Client: The target is a glutaredoxin domain-containing protein from Pentapetalae plants.

Its sequence is: MERISEMVSDNPVVIFSKSSCWVSHSIKSLLYGLGANLTVYDLDLITGGYEIEQALRPLGHSPTVPAVFIGGDFAGGAKEIVTLHVNGSLISKL

The starting nanobody is: QVQLVESGGGLVQAGGSLRLSCAASGSTSIIIGWGWYRQAPGKQRELVAAITSGGTTIYADSVKGRFTLSRDNAKNTVYLQMNSLKPEDTAVYYCNVLAERFYWGQGTQVTVSS

This is the structural model for those sequences.
Amino acid sequence: MERISEMVSDNPVVIFSKSSCWVSHSIKSLLYGLGANLTVYDLDLITGGYEIEQALRPLGHSPTVPAVFIGGDFAGGAKEIVTLHVNGSLISKL
Amino acid sequence: QVQLVESGGGLVQAGGSLRLSCAASGSTSIIIGWGWYRQAPGKQRELVAAITSGGTTIYADSVKGRFTLSRDNAKNTVYLQMNSLKPEDTAVYYCNVLAERFYWGQGTQVTVSS
Repeated sequence: MERISEMVSDNPVVIFSKSSCWVSHSIKSLLYGLGANLTVYDLDLITGGYEIEQALRPLGHSPTVPAVFIGGDFAGGAKEIVTLHVNGSLISKL
Repeated sequence: QVQLVESGGGLVQAGGSLRLSCAASGSTSIIIGWGWYRQAPGKQRELVAAITSGGTTIYADSVKGRFTLSRDNAKNTVYLQMNSLKPEDTAVYYCNVLAERFYWGQGTQVTVSS
């Protein structure tokens, strides 16, 4: 959790993903299309990525990646982000 | 709500080609990604190819260079062009979309005979 707090507080919008995960790519494409200043951490490519993935599980989203943080706060996983987008709320959080 | 209609499966000789289609209807503006999966008898369902709303494509290593995923936005349809088919490609192929939830097609059988 300490490492995650640093990663998400240092950057406006953070996504934890896996490089081969098409759901993660779909959420990245959505966020880029809305103009987000997005920082990507591919957990399959970074040191300690497995430990970060385990620390994300208690947030209760499914699947565990992607996980999106906005302004240091957990915004949601894939389903939650799409729901915010459909409701018109996502753009206002960015 | 999104409805999916798959088509294009069938029986083909090894080395042959098939083109699968997945047509979406309903609230299609909320779709942010399209995927094709397959499931052979006794195996887990696996990703074959996917395309995002932004145009990024992803292919399983086993199909790279042989399969091409494309999208027709006017028809809300994705196509999976399958060339140089092998018996190992025999499976039920499922269309999947990511929107407010995952939606799955009914599946279409592809059988590649040697």

How does it sit?

Consultant: All structures and binding effects here are computed, not measured. Numbering runs sequentially along each chain, without an antibody scheme.

The target's helical Trp22 hydrogen-bonds to the binder's Tyr37 and is surrounded by binder Leu47, Ala50, Ile58, Leu98 and Phe102. Binder Thr52 meets target His25 and Ser26. In CDR1, Ile32 lies against target Ser26, Ile27 and Val82, and Ile30 against target Val86.

Client: What happens if we mutate the binder's Ile58 to Val and Ala99 to Pro?

Consultant: Predicted affinity decreases. Valine shortens a CDR2 side chain resting on target Trp22 and His25, while proline constrains CDR3 near target Val82. Either could be responsible, and the variant has no reliable pose.

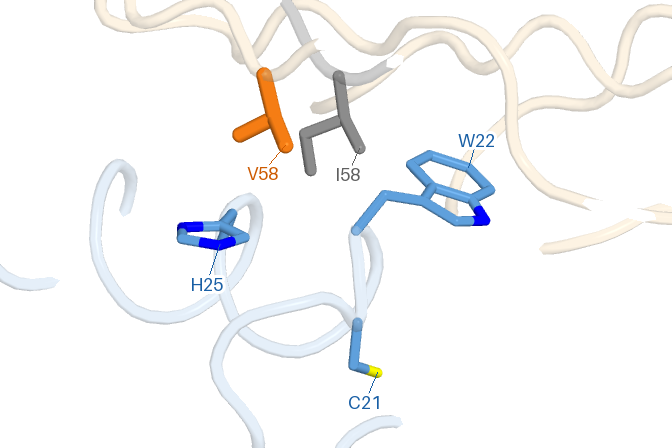
Ile58 to Val beside target Trp22 and His25, with the old side chain gray, the new one orange and target residues blue. Each close-up shows one of several predicted models, with close polar atoms joined by dashes; only those that persist from model to model count as bonds in the text.

Client: And Phe102 to Val?

Consultant: This is predicted to be damaging. The CDR3 ring covers target Trp22 and Val23. Valine probably lacks the reach, though its placement is uncertain.

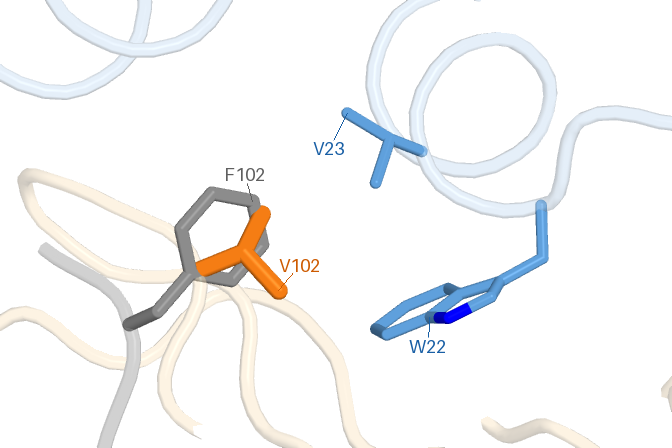
Phe102 to Val beside target Trp22 and Val23.

Client: What about Ile58 to Phe?

Consultant: Predicted affinity increases, making this the working design. The ring keeps target Trp22 and His25 and adds Ser20 and Cys21, while binder Leu98 gains target Ala78. A broader nonpolar face seems to cover this patch more fully.

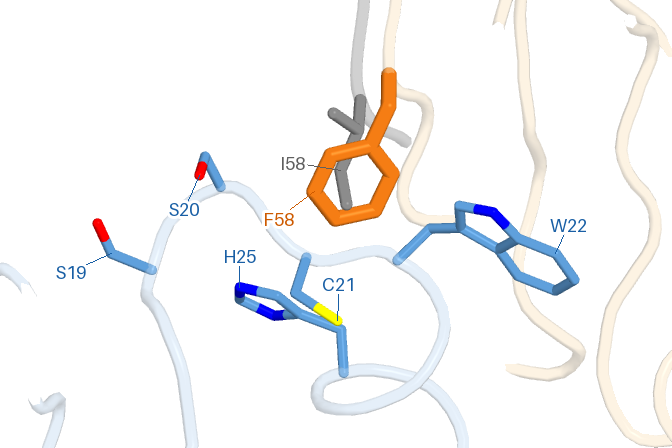
Ile58 to Phe with target Ser20, Cys21, Trp22 and His25.

Client: Ala50 to Ser together with Glu100 to Trp?

Consultant: Predicted affinity decreases sharply, and no dependable pose emerges. Serine puts a hydroxyl where CDR2's Ala50 meets target Trp22. Tryptophan adds bulk where CDR3's Glu100 skims target Lys79, Val82 and Thr83. Their effects cannot be separated.

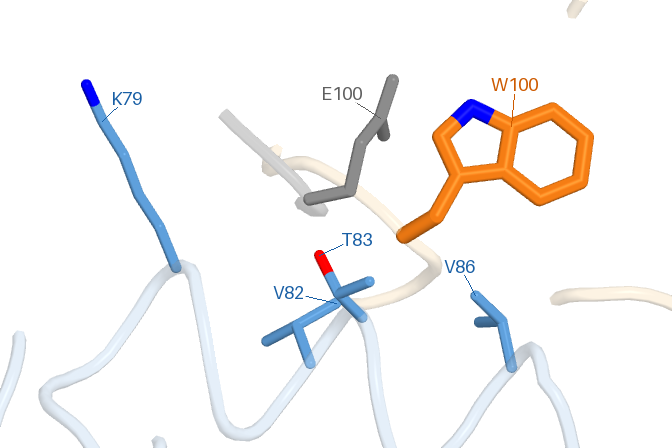
Glu100 to Trp near target Lys79, Val82, Thr83 and Val86.

Client: How about Ile30 to Val, Gly33 to Ser and Phe102 to Gly?

Consultant: The combination is predicted to be very damaging. It trims the side chain on target Val86, adds one near target Trp22 and Ser26, and removes the ring now contacting target Trp22, Val23, Pro63 and Lys79. Losing that ring is a plausible cause, but the new arrangement is unresolved.

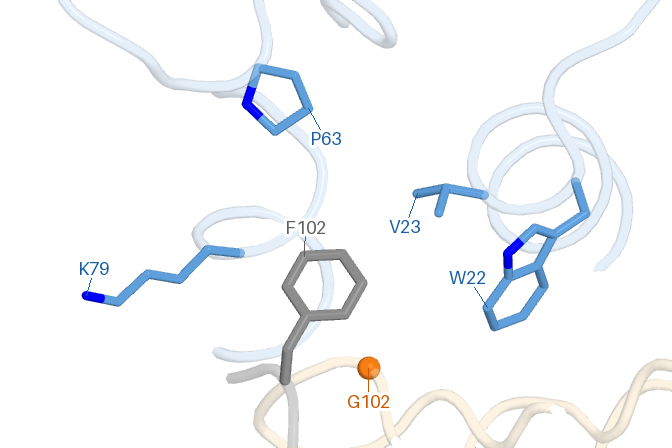
Phe102 to Gly with target Trp22, Val23, Pro63 and Lys79.

Client: What does Phe58 to Arg do?

Consultant: It greatly decreases predicted affinity. The model cannot place this variant reliably, but a flexible, charged chain probably substitutes poorly for the ring against target Trp22 and His25.

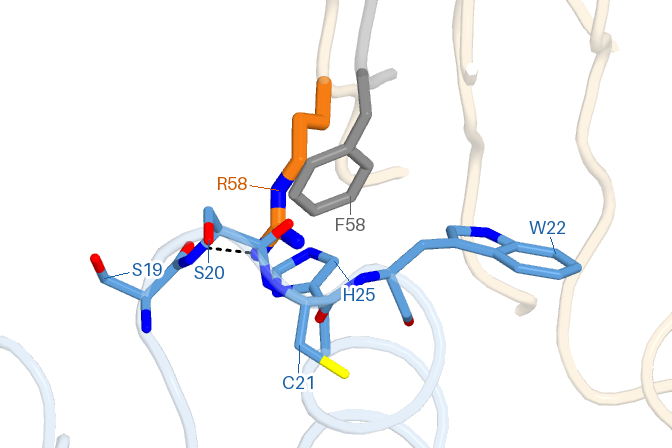
Phe58 to Arg beside target Ser20, Cys21, Trp22 and His25.

Client: And Trp34 to Phe?

Consultant: It is predicted to be tolerated, with essentially no change. Either CDR1 ring only grazes target Trp22, which may explain the indifference, although binder Phe102 loses its contact with that residue. The working design keeps Trp34.

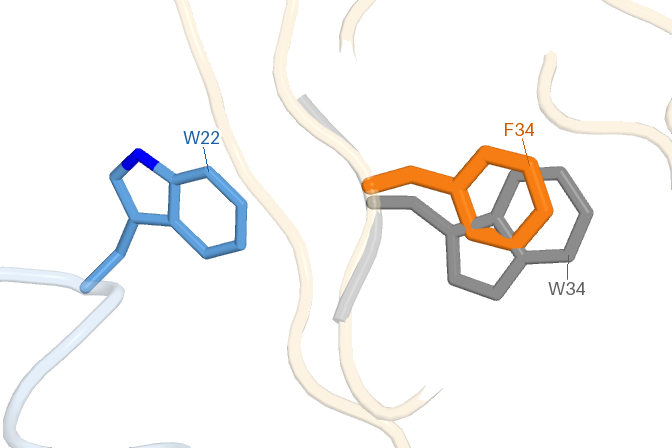
Trp34 to Phe near target Trp22.

Client: What about Phe58 to Tyr?

Consultant: Predicted affinity decreases steeply. Only a hydroxyl is added, so the patch around target Ser20, Cys21, Trp22 and His25 may lack room or a partner for it. Without a trustworthy pose, that remains an inference.

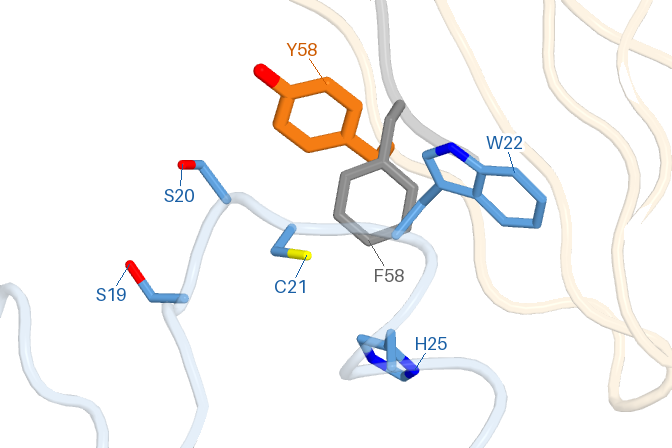
Phe58 to Tyr with target Ser20, Cys21, Trp22 and His25.

Client: Ile30 to Ser with Gly54 to Ser?

Consultant: The pair is predicted to be advantageous, and both enter the working design. Ser30 trades packing on target Val86 for light contact with Val82 and Val86. In CDR2, Ser54 begins to brush target Ser29, while Phe58 loses target Cys21. These contacts do not readily explain the gain.

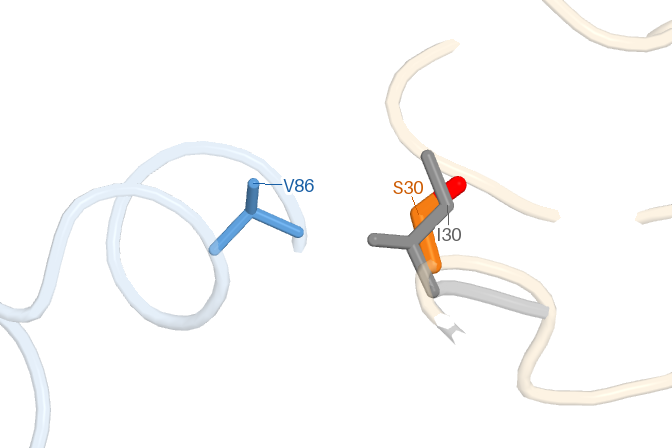
Ile30 to Ser near target Val86.

Client: How do Leu98 to Val and Phe102 to Asp fare?

Consultant: Together they decrease predicted affinity. In CDR3, Val98 keeps target Trp22 but exchanges Ala78 for Val23. Asp102 forms a salt bridge with target Lys79, giving up the ring's packing on Val23, Pro63 and Lys79. Binder Phe58 also loses target Ser20. The charge pair apparently cannot repay all of that.

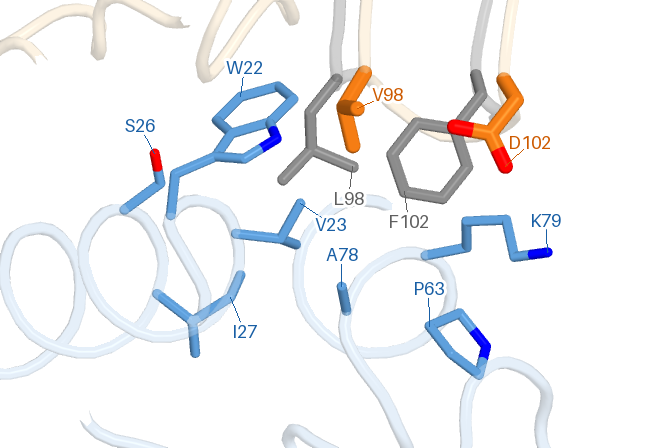
Leu98 to Val and Phe102 to Asp among target Trp22, Val23, Pro63, Ala78 and Lys79.

Client: Consider Trp34 to Phe, Thr52 to Ala and Phe58 to Tyr.

Consultant: Predicted affinity decreases greatly, leaving the pose in doubt. Alanine shortens the CDR2 side chain that meets target His25 and Ser26. Still, Tyr58 could account for the loss, given its effect alone, whereas Phe34 alone is tolerated.

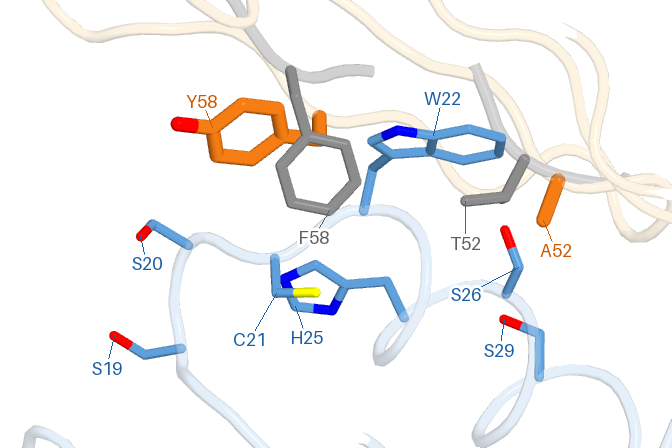
Phe58 to Tyr and Thr52 to Ala near target Ser20, Trp22, His25 and Ser26.

Client: What of Leu98 to Asn, Ala99 to Ser and Phe102 to Tyr?

Consultant: This variant is predicted to be severely damaging. All three make CDR3 more polar, which probably suits neither Leu98's place on target Trp22 and Ala78 nor Phe102's on target Val23 and Pro63. The geometry is uncertain, and no single mutation can be blamed.

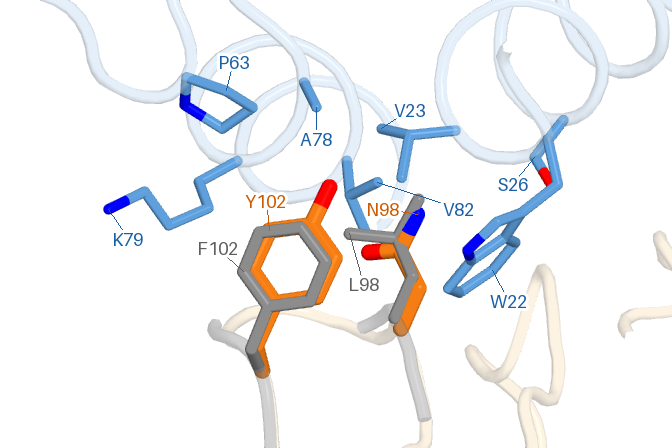
Phe102 to Tyr and Leu98 to Asn, overlaid on the earlier design's pose, with target Trp22, Val23, Pro63 and Ala78.

Client: And Glu100 to Ala?

Consultant: Predicted affinity decreases. Both residues only skim target Lys79, Val82 and Thr83, so the contacts offer no explanation. Losing a negative charge near the lysine may matter.

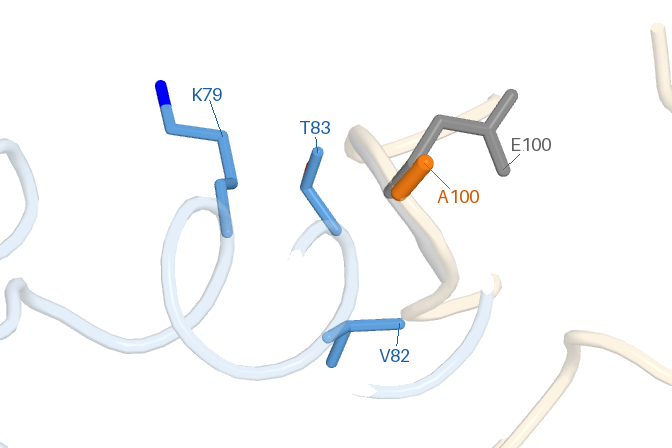
Glu100 to Ala near target Lys79, Val82 and Thr83.

Client: What about Leu98 to Val alone?

Consultant: A large decrease in affinity is predicted. Valine retains target Trp22 but loses Ala78, and binder Phe58 loses target Ser20. Leucine's length seems necessary to span the two helical patches. The milder loss when Asp102 accompanies it suggests partial compensation there.

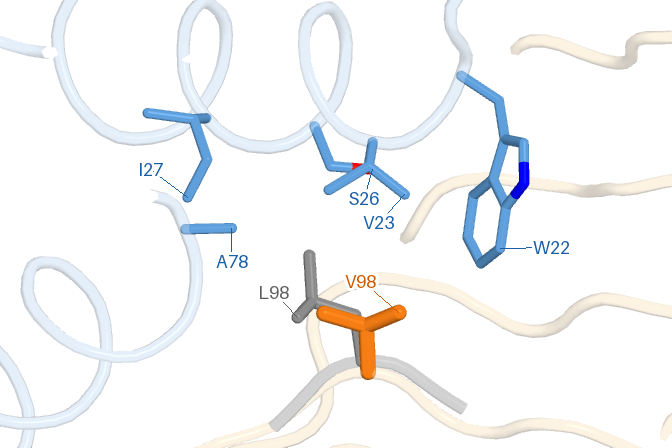
Leu98 to Val with target Trp22, Val23 and Ala78.

Client: How about Ile32 to Val, Thr56 to Glu and Glu100 to Ala?

Consultant: Predicted affinity increases, and all three join the working design. Val32 stays on target Val82 and replaces packing on target Ser26 with a backbone hydrogen bond. In CDR2, where Thr56 has no consistent contact, Glu56 lies against target His25 and hydrogen-bonds to it. Ala100's light contacts are unchanged. Since it is unfavorable alone, the gain probably comes from one or both of its companions.

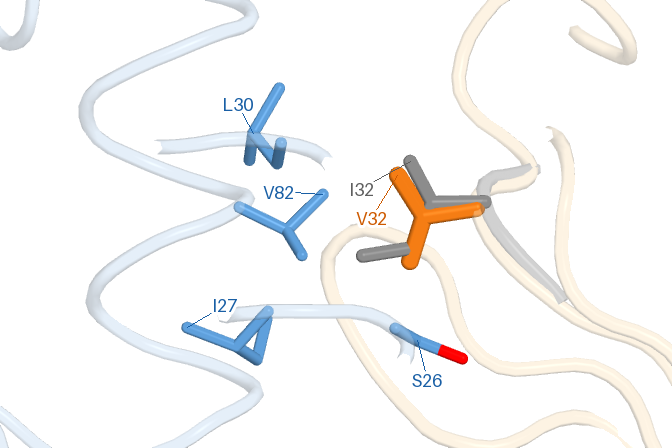
Ile32 to Val among target Ser26, Ile27, Leu30 and Val82.

Client: What does Leu98 to Val do in this background?

Consultant: It is again predicted to be very damaging. Val98 contacts target Trp22 and Val23 but loses Ala78. Binder Phe102 picks up target Ala78 and binder Val32 settles against target Ser26, yet neither appears to replace leucine's reach.

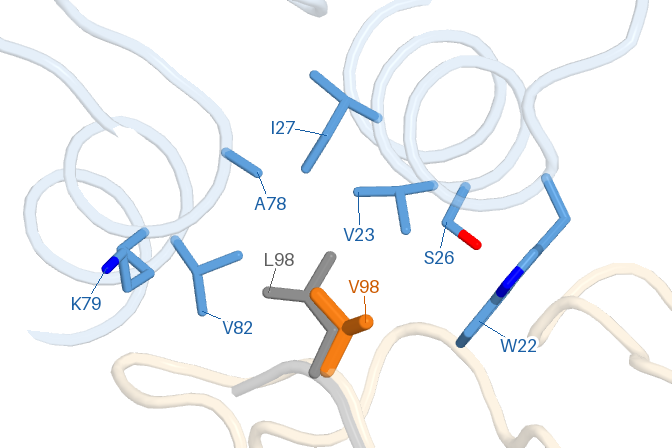
Leu98 to Val beside target Trp22, Val23, Ala78 and Val82.

Client: And Phe58 to His?

Consultant: Predicted affinity decreases sharply. Phenylalanine covers target Ser20, Trp22 and His25, whereas histidine holds no lasting contact. Its ring is probably too small and polar, so aromatic character alone seems insufficient.

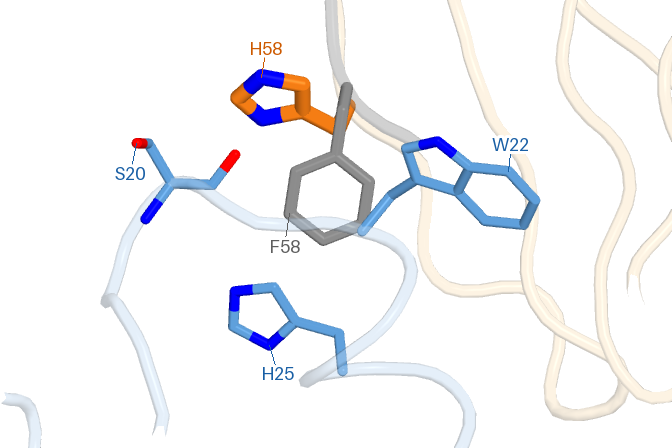
Phe58 to His with target Ser20, Trp22 and His25.

Client: What happens with Arg101 to Asp?

Consultant: The mutation is predicted to be advantageous and is carried forward. In CDR3, arginine makes only glancing contact with the like-charged target Lys79, while aspartate forms a salt bridge with it, plausibly turning repulsion into attraction. Binder Leu98 also gains target Ile27 and Val82, and binder Val32 adds packing against target Ser26.

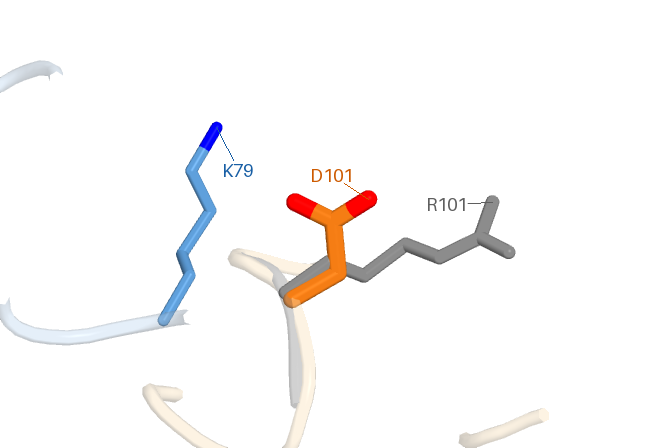
Arg101 to Asp beside target Lys79.

Client: And Val32 to Met, Ala50 to Thr and Asn96 to Met?

Consultant: Predicted affinity decreases greatly. Met32 keeps target Val82 and reaches Leu30, but loses Ser26 and its hydrogen bond. Thr50 stays on target Trp22, which CDR3's Met96 engages more fully than asparagine does. Meanwhile, binder Thr52's packing and Glu56's hydrogen bond with target His25 disappear, and binder Phe58 loses target Ser20. The combined bulk may displace CDR2.

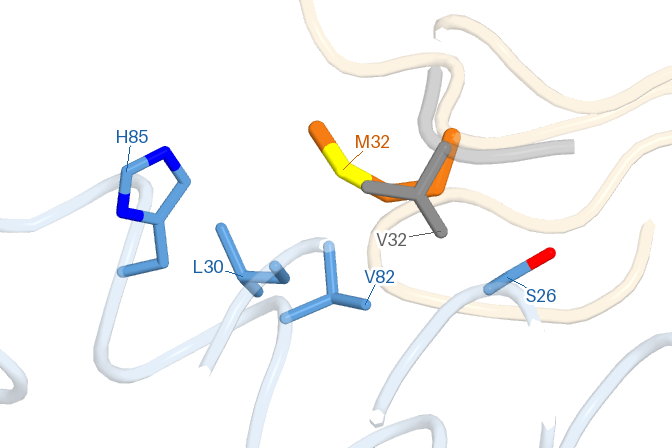
Val32 to Met among target Ser26, Leu30, Val82 and His85.

Client: Which design is best overall?

Consultant: It is this one: QVQLVESGGGLVQAGGSLRLSCAASGSTSSIVGWGWYRQAPGKQRELVAAITSSGETFYADSVKGRFTLSRDNAKNTVYLQMNSLKPEDTAVYYCNVLAADFYWGQGTQVTVSS

It carries Ile30 to Ser, Ile32 to Val, Gly54 to Ser, Thr56 to Glu, Ile58 to Phe, Glu100 to Ala and Arg101 to Asp. Its predicted affinity is far above the starting design's, and its interface is modelled with confidence. In it, Ser54 hydrogen-bonds to target Ser29, and Ala100 makes a backbone hydrogen bond to target Thr83.

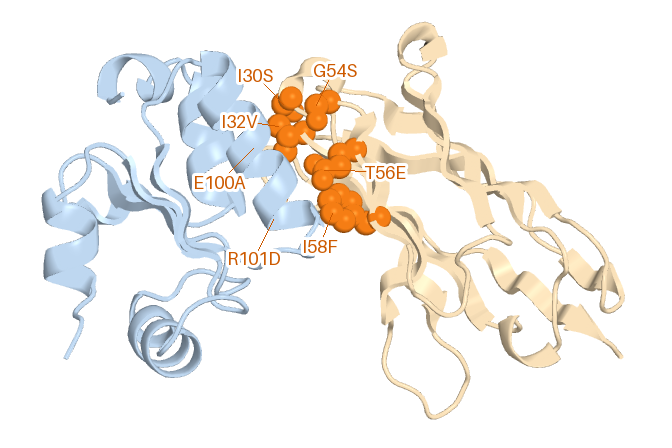
The whole final complex, with the target pale blue, the binder pale orange and side chains that differ from the start as orange spheres.

Client: So what does this target want from a binder?

Consultant: The predictions favor a nonpolar enclosure for target Trp22, built from binder Leu47, a small Ala50, Phe58 and Leu98, with a hydrogen bond from Tyr37. Phenylalanine is the best residue tried at 58, leucine at 98 reaches across to target Ala78, and Phe102 covers target Val23 and Pro63.

Around that core, they favor an acidic residue at 101 facing target Lys79. Hydrogen bonds from binder Glu56, Val32 and Ser54 to target His25, Ser26 and Ser29, respectively, also feature, though those mutations are never isolated.

They argue against polar or charged groups at 58, shorter side chains at 98 or 102, and enlarging 32, 50 and 96 together.